# An antibody Fv against a VapC toxin

The surface we are looking at is a patch of aromatic and aliphatic side chains on neighboring helices, bordered by loops and charged residues. It belongs to a VapC family toxin from a type II toxin-antitoxin system of Novosphingobium, and our binder is an antibody Fv. Every structure and every effect on binding here comes from computation, with nothing measured at the bench.

The target: MAILIDSSVWIDHFRSPIDAIAGQILAGDVRMHRFVIGELALGSLPDRARFLRFLHALPSIPPSDHEALLAFIGEAALDNKGVGFVDAHLLKACADHGLMLWTHDRRLAEQAERLGLLHTA

The starting Fv: VH: EVQLQQSGPELVKPGASVKISCKASGYTLSKQAFNWVKQSPEKSLEWIGEMWALFVDATYNQNFKAKATLTVDQSSSTAYMQLKSLTSEDSAVYYCARSPFSDDPDKKFAMDVWGTGTTVTVSS VL: DIQMTQSPASLSASVGATVTITCRTSENINNKLAWYQQRQGKSPQLLVYAASNLADGVPSRFSGSGSGTQYSLKINSLQSEDVARYYCQHYRDFPLTFGGGTQLEIK

Backbone model:
């Protein structure tokens, strides 16, 4: 099953390596989202150019149409759940593309689980 | 201190393959980038490629893409280089070398720790 | 690829002398330049990074300088233990490339 990894997991891996991520990369199971790259690009990264080049080389999922995203937020009852705009995009990308979401954010993980989209490492 | 211990010398026949190991010891080694460098008999140094262990991401010098394969075993902190289809021109000393990940942009990509070297001799 | 032209290919000097090795690059490398020392039968060791910063444990008689496309390694008060081959290397971007080396001898 292909997985979409959010910013929280990428940051944690960079600071404290997670063996399971290397396995998923070697298996070809990782998918990227341009908004995750955008979030990471705003952060302080010790090896910024190399890291961004690596992220851009991963298979990418295009962002959803804005009106389709707003409809999804309503349909999935994501309002007032402590998840952000990018998080909603990631959940929709997982639903649309048959992906599981890997996140260390508690509130996002709760919504991913409720929607049957949570990757359990 | 970080140390890079390489496997011993190899005497091999033309057309064979060899796999050279580079075992890292010290602190958190999965954050290191492992360079591979060829030193030929005329004593020129050629960069072969870099393995970024954290993301299992290998980058190759174009001249070595058909010759070399870089891998890493995270559990044993060991980087590997496989050389295939060996000829006498591949006879050389091969080094692994560390490029540390650092917030100091001046230290990036400088090879601050070098392995012990592995001599490969391809018989005629 | 960035070409590294190192000169001289060899040099011989007396103990106590001052010697200079130069490294010219085909493009501006923004001071992303390292110098390595390799003693006979040993692995290379980092002497200088970022054109002018001495690596830990390197004697102060070594110094690096330069910018843009021209760089130098200077050894003051040459010692017998400085007999080695010296290489410059850029690390601005991939591929990394090395100079051809300079063999230093004591006469």
């Amino acid at each position: 099953m292909a997985i979409l990894i959010d910013s929280s997991v990428w940051i944690d891996h960079f600071r404290s390596p997670i063996d399971a991520i290397a396995g998923q990369i070697l298996a070809g199971d990782v998918r990227m989202h341009r908004f995750v790259i955008g979030e990471l690009a705003l952060g302080s990264l010790p090896d910024r150019a190399r890291f961004l080049r690596f992220l851009h080389a991963l298979p990418s999922i295009p962002p959803s149409d804005h009106e389709a995203l707003l409809a999804f937020i309503g349909e999935a009852a994501l309002d007032n759940k402590g998840v952000g705009f990018v998080d909603a995009h990631l959940l929709k990308a997982c639903a649309d593309h048959g992906l599981m979401l890997w996140t260390h954010d508690r509130r996002l993980a709760e919504q991913a689980e409720r929607l049957g989209l949570l990757h359990t490492a | 201190e970080v140390q890079l211990q390489q496997s011993g010398p190899e005497l091999v026949k033309p057309g064979a393959s060899v796999k050279i190991s580079c075992k890292a010891s010290g602190y958190t080694l999965s954050k290191q980038a492992f360079n591979w460098v060829k030193q030929s008999p005329e004593k020129s140094l050629e960069w072969i490629g870099e393995m970024w262990a954290l993301f299992v991401d290998a980058t190759y010098n174009q001249n070595f893409k058909a010759k070399a394969t870089l891998t890493v075993d995270q559990s044993s902190s060991t980087a590997y280089m496989q050389l295939k289809s060996l000829t006498s021109e591949d006879s050389a000393v091969y080094y692994c070398a560390r490029s540390p990940f650092s917030d100091d942009p001046d230290k990036k990509f400088a090879m601050d720790v070098w392995g012990t070297g592995t001599t490969v001799t391809v018989s005629s | 690829d960035i070409q590294m032209t190192q000169s001289p290919a060899s040099l011989s000097a007396s103990v106590g002398a001052t010697v200079t090795i130069t490294c010219r690059t085909s493009e501006n490398i923004n001071n992303k330049l390292a110098w390595y020392q390799q003693r006979q039968g040993k692995s290379p060791q980092l002497l200088v990074y970022a054109a002018s910063n001495l690596a830990d444990g390197v004697p102060s008689r070594f110094s690096g300088s330069g910018s843009g496309t021209q760089y130098s390694l200077k050894i003051n008060s040459l010692q017998s233990e400085d007999v080695a081959r010296y290489y410059c290397q850029h690390y601005r971007d991939f591929p990394l490339t090395f100079g051809g080396g300079t063999q230093l001898e004591i006469k």

H: and L: mark the binder's heavy and light chains, each numbered sequentially, and residues without a prefix belong to the target. Each mutant is built on the best design so far, the template, and compared with it.

## The aromatic patch and its rim

We begin with H:F55Y and H:S102N. H:F55, in CDR-H2, nestles among W10, H13, F14, F51 and F54, while H:S102, in CDR-H3, grazes P46. The pair is computed to be unfavorable. The mutant has no reliable docked structure, so we can only speculate that a hydroxyl is awkward among those rings, or that asparagine disturbs CDR-H3.

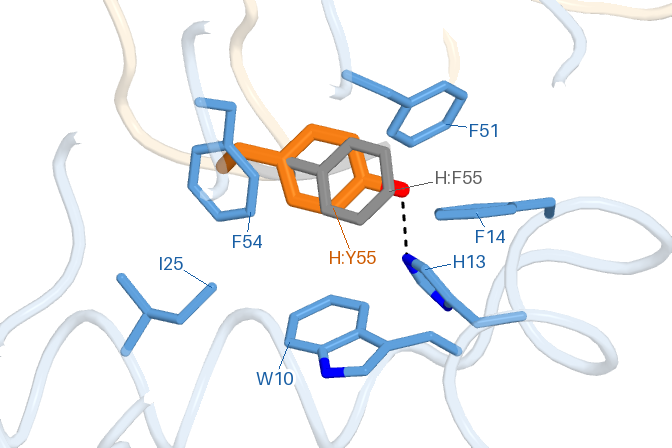
H:F55Y with W10, H13, F14, F51 and F54, showing the old side chain in gray, the new one in orange and target residues in blue. These views use one predicted model apiece and draw its polar contacts as dashes; the text counts only contacts that most of the models share.

Now take H:S30I and H:K31Q, in CDR-H1, where both original residues rest against P17. Computed binding goes down. The Fv cannot be placed with confidence, which leaves no contacts to tell us whether the added bulk or the lost charge matters.

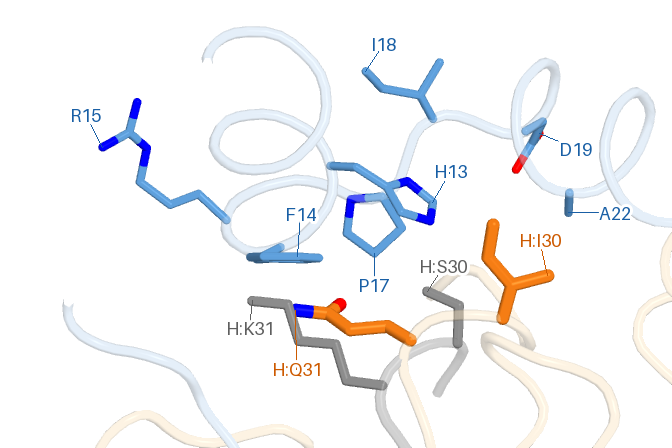
H:S30I and H:K31Q near P17 and the surrounding target residues.

H:W52L replaces a tryptophan lying against F14, R50 and F51, and comes with H:P105E, at a position with no lasting target contact. This mutant underperforms in silico. Its binding mode is uncertain. Leucine may fit the space poorly, or losing the proline may loosen CDR-H3.

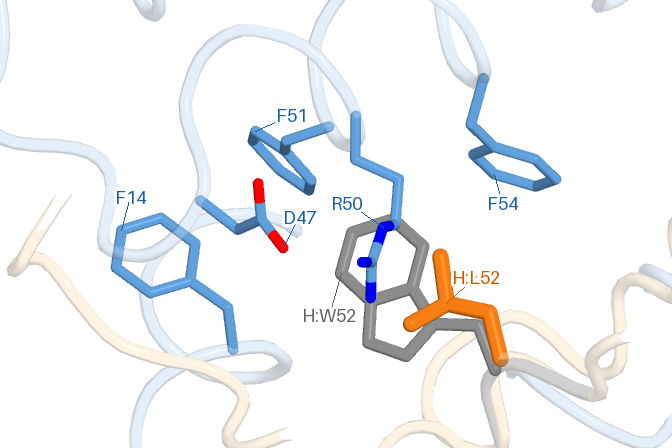
H:W52L beside F14, R50 and F51.

## CDR-H2 and the helix bearing F54

Still on the starting design, we try H:W52M with H:D57F. The tryptophan touches F14, R50 and F51, and the aspartate lies against F54. The modelled interaction gets much stronger, and this becomes the template. H:F57 spreads across R53, F54 and A57, while H:M52 keeps only R50. Nearby, H:L54 and H:F101 reach F51, and H:E50 packs against its salt-bridge partner R50. A ring probably suits this nonpolar helix face better than a carboxylate, and flexible methionine may let its neighbors settle, though we cannot divide the credit.

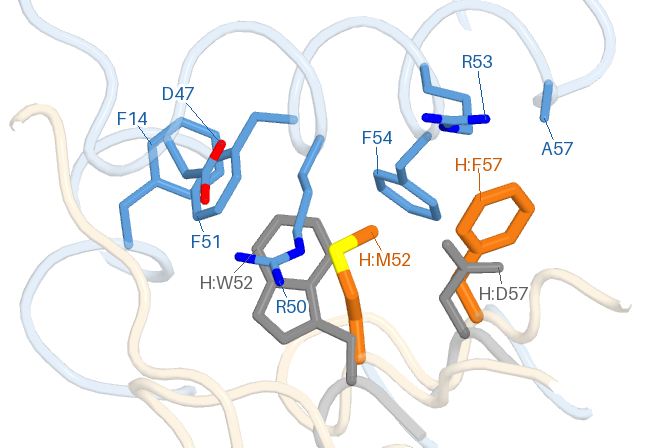
H:W52M and H:D57F with F14, R50, F51, R53, F54 and A57.

Next come H:F57Y, at the ring covering R53, F54 and A57, and H:K108T, at a CDR-H3 lysine that only brushes D47. Together they are predicted to boost binding, so we carry both forward. H:Y57 keeps F54 and A57 but gives up R53, H:T108 hydrogen-bonds to D47 and R50, and H:M52 gains F51. The threonine is a plausible source of the gain, since a hydroxyl can both donate to an acid and accept from an arginine.

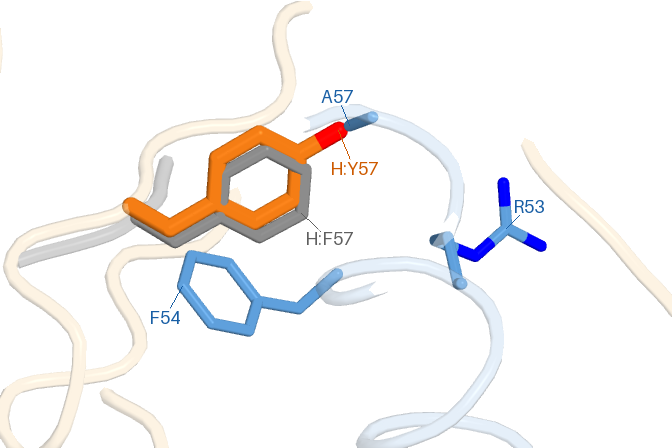
H:F57Y beside R53, F54 and A57.

H:F109L alters a ring that leans on R50, and L:R92K alters a CDR-L3 residue with no persistent target contact. Computed binding stays about level, and we keep the template. Leucine still meets R50, although H:A33 and H:E50 stop packing there, and the lysine finds no partner. Apparently an aliphatic side chain can stand in for this ring.

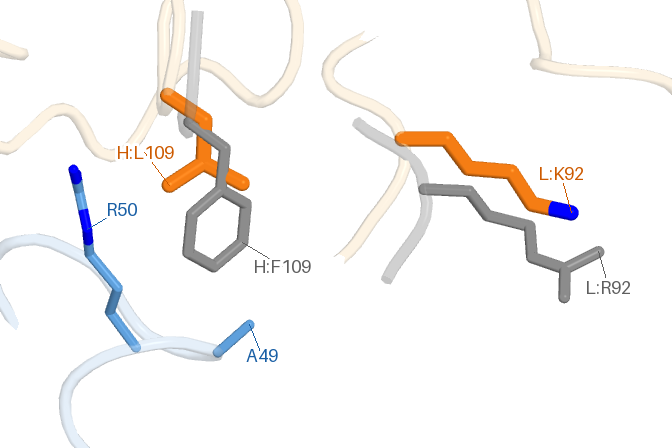
H:F109L and L:R92K, with target residues A49 and R50.

Consider H:S30D, H:F55I and H:Y57H together. The original residues contact P17, the aromatic cluster, and F54 with A57, respectively. The combination is computed to be strongly unfavorable. No dependable complex emerges, but replacing two large rings with smaller side chains could well leave the hydrophobic patch poorly covered.

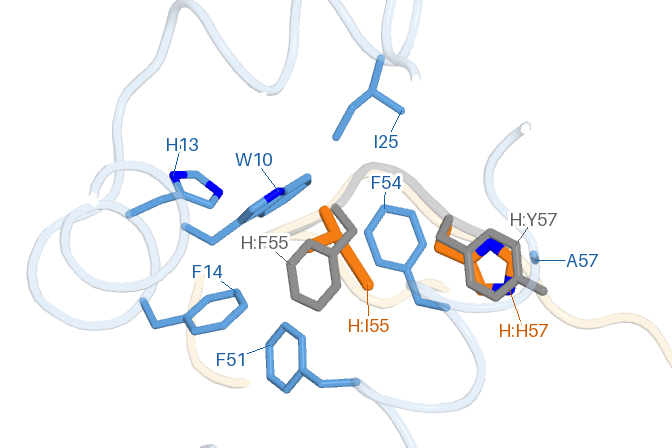
H:F55I and H:Y57H with W10, H13, F14, F51, F54 and A57.

We turn to H:L54V and H:S102A. The leucine touches H13, F14, P17 and F51 and has a backbone hydrogen bond to H13; the serine, in this template, has one to D47. Computed binding goes down sharply. Valine preserves the H13 bond but falls short of F14 and F51, and alanine loses the D47 bond. H:M52 and H:F101 also leave F51, and H:F55 leaves F14, suggesting that the leucine's length supports the packing around it.

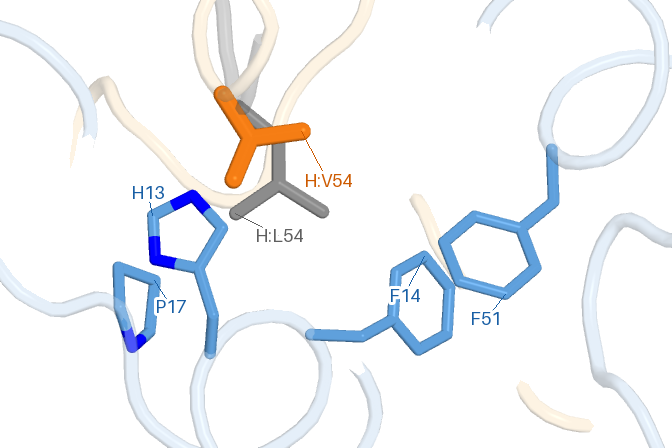
H:L54V among H13, F14, P17 and F51.

H:Y57K changes the ring on F54 and A57, and H:D103S changes a residue whose backbone hydrogen-bonds to that of P46. The modelled interaction gets far weaker. We have no trustworthy structure to inspect, though lysine would trade a flat surface for a positive charge near R53.

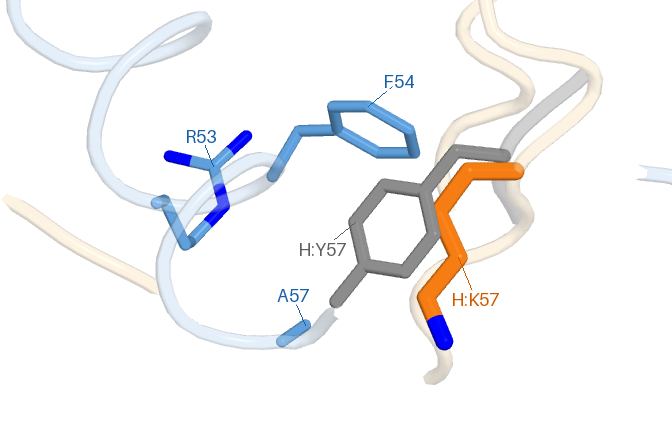
H:Y57K beside R53, F54 and A57.

What about H:Y57H with H:T108S? The tyrosine covers F54 and A57, and the threonine bonds to D47 and R50. This mutant underperforms by a wide margin in silico. Histidine retains only F54, and serine only D47. H:F101 also slips off D47, and H:D103 loses its bond to P46. The smaller ring likely covers too little, and threonine's methyl may help orient its hydroxyl and the loop.

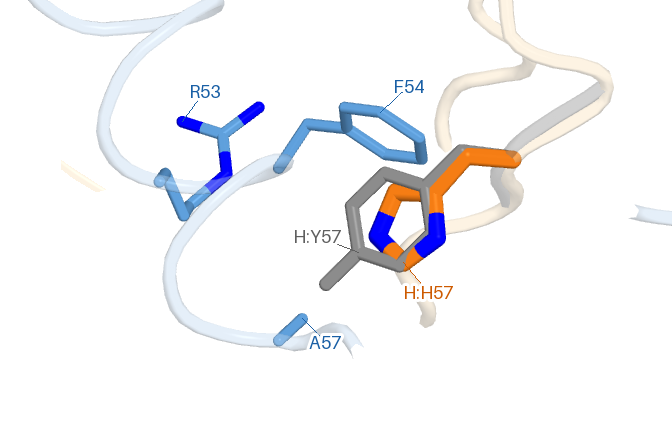
H:Y57H alongside R53, F54 and A57.

## CDR-H3 and the edge around D47 and R50

Here we have H:K31R, H:S102D and H:F109M. The lysine skims R15, the serine has its backbone bond to D47, and the phenylalanine rests on R50. They are predicted to diminish binding greatly. Arginine gains a hydrogen bond to the F14 backbone, but aspartate loses the D47 bond and methionine hardly reaches R50. H:A33 and H:T108 let go of R50 too, and H:M52 of F51. An acid introduced near D47 may be pushing the loop away.

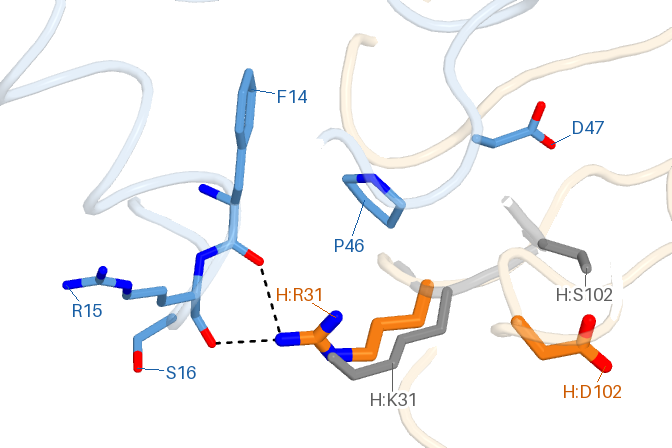
H:S102D and H:K31R with F14, R15, P46 and D47.

The next mutant carries H:S30V, H:P100S and H:F101L. H:S30 sits on P17, H:P100 lightly touches D47 and R50, and H:F101 lies against D47, R50 and F51. Computed binding falls steeply. Valine keeps P17, and H:K31 gains a bond to the F14 backbone. However, H:S100 and H:L101 both lose D47, H:A33 leaves R50, and the backbone bonds to D47 and P46 disappear. The rigid proline and broad ring may together hold CDR-H3 in shape.

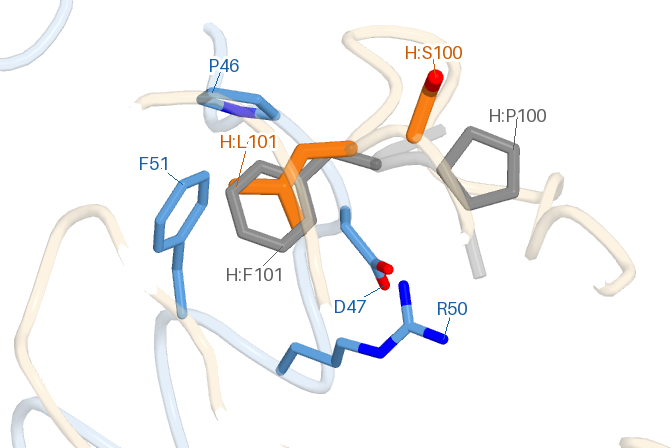
H:F101L and H:P100S with P46, D47, R50 and F51.

Now H:Y57K is paired with H:F109G, replacing the ring on F54 and A57 and the ring on R50. The result is computed to be highly unfavorable. No convincing placement is found. Lysine is again suspect, but glycine also removes all side-chain cover at its position and makes the loop more flexible.

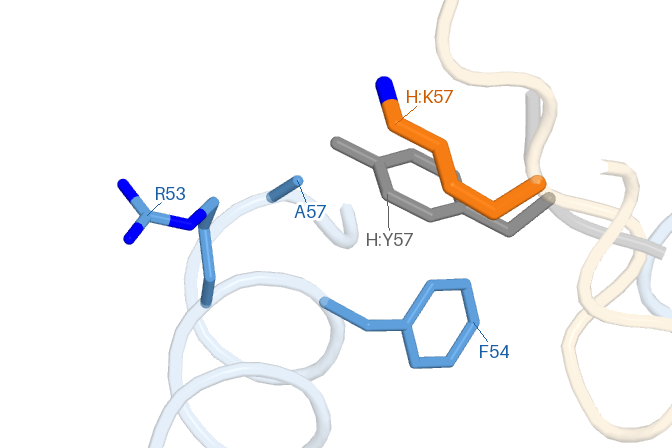
H:Y57K with target residues R53, F54 and A57.

H:L54V returns, with H:T59N and H:P100E. The leucine spans H13, F14, P17 and F51, the threonine grazes R53, and the proline grazes D47 and R50. The modelled interaction weakens markedly. Valine again misses F14 and F51, while asparagine and glutamate only brush R53 and R50, respectively. H:S102 and H:T108 lose their bonds to D47, and H:A33 leaves R50. Shortened packing and a disturbed CDR-H3 probably both contribute.

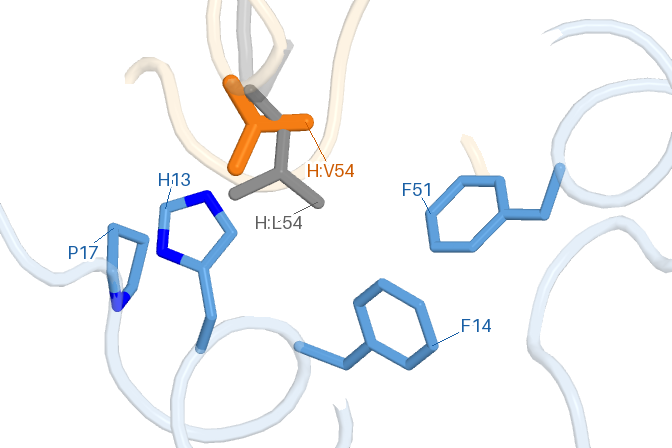
H:L54V with H13, F14, P17 and F51.

Then we try H:A33K, H:S102N and H:F109Y. The alanine, in CDR-H1, and the phenylalanine both contact R50, and the serine bonds to D47. In silico, the mutant underperforms badly. Yet lysine forms a salt bridge with D47, tyrosine hydrogen-bonds to D47 and R50, and H:K31 and L:F94 gain packing. Against that, position 102 loses its bond, H:S99 its bond to R50, H:E50 its packing on R50, and H:L54 its contact with F51. The contacts do not fully explain the drop, though the larger side chains may crowd R50.

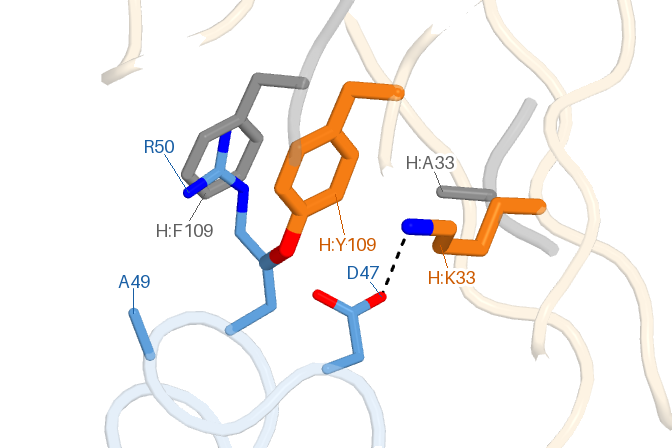
H:F109Y and H:A33K around D47, A49 and R50.

H:F101D and H:F109D put acids in place of the ring on D47, R50 and F51 and the ring on R50. This is predicted to diminish binding severely. H:D109 makes salt bridges with R50 and R53, but H:D101 sits close to the like-charged D47. Packing shifts elsewhere, with F54 and I25 gaining contacts and P17 and L26 losing them. Repulsion and lost nonpolar cover likely outweigh the salt bridges.

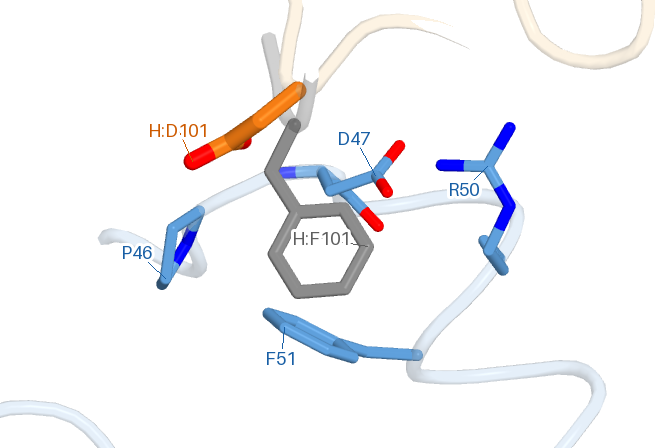
H:F101D with P46, D47, R50 and F51.

Now take H:T28S, H:Y57F and H:A110H. The tyrosine lies on F54 and A57, while the threonine and alanine make no regular target contact. This mutant outperforms the template in silico and replaces it. H:F57 regains R53, and neither H:S28 nor H:H110 engages the target. Phenylalanine may fit this helix better without the hydroxyl, although indirect effects of the other changes remain possible.

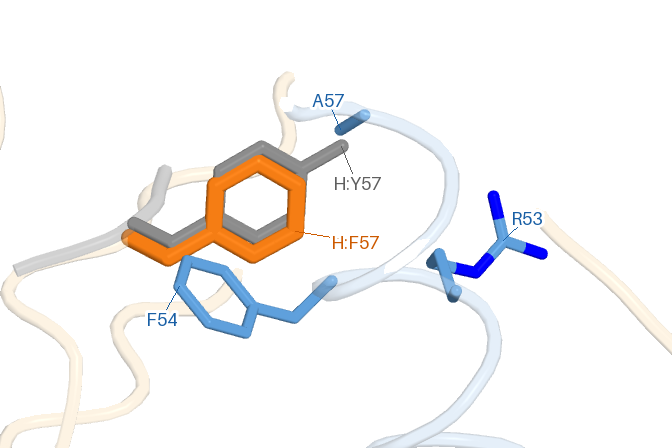
H:Y57F against R53, F54 and A57.

## The whole interface

That mutant is our best design, with a confidently modelled interface and far stronger predicted binding than the start. It carries H:T28S, H:W52M, H:D57F, H:K108T and H:A110H.

The final Fv: VH: EVQLQQSGPELVKPGASVKISCKASGYSLSKQAFNWVKQSPEKSLEWIGEMMALFVFATYNQNFKAKATLTVDQSSSTAYMQLKSLTSEDSAVYYCARSPFSDDPDKTFHMDVWGTGTTVTVSS VL: DIQMTQSPASLSASVGATVTITCRTSENINNKLAWYQQRQGKSPQLLVYAASNLADGVPSRFSGSGSGTQYSLKINSLQSEDVARYYCQHYRDFPLTFGGGTQLEIK

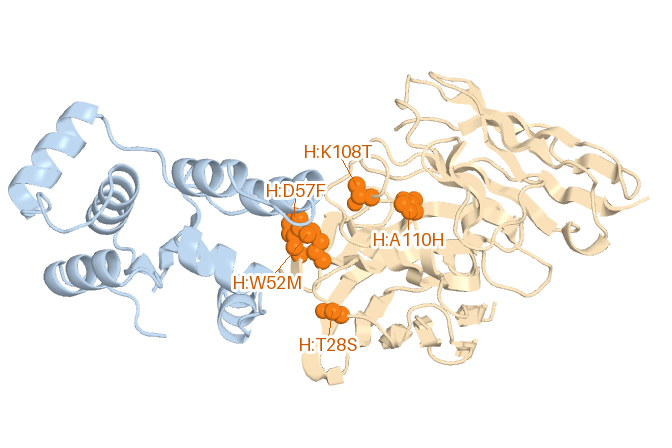
The final complex, with the target in pale blue, the binder in pale orange and side chains that differ from the start as orange spheres.

So what does this target want? Remembering that changes always came in groups, the predictions favor broad nonpolar cover from CDR-H2. That means leucine's reach at H:54 for F14 and F51, phenylalanine at H:55 in the aromatic cluster, and phenylalanine or tyrosine at H:57 over F54 and A57. Methionine at H:52 accompanies them, and H:V56 covers A22 and L26.

At the charged edge, the predictions favor H:E50 paired with R50, threonine at H:108 bridging D47 and R50, and phenylalanine at H:101. Position H:109 takes phenylalanine or leucine, and a small H:A33 sits beside R50. H:P100, H:S102 and H:D103 are best kept, along with the loop's backbone bonds to D47 and P46.

The models argue against shortening H:L54, putting histidine or a charge at H:57, and placing acids near D47. They also caution against trading established packing for new salt bridges, since both mutants that make that trade have much weaker predicted binding.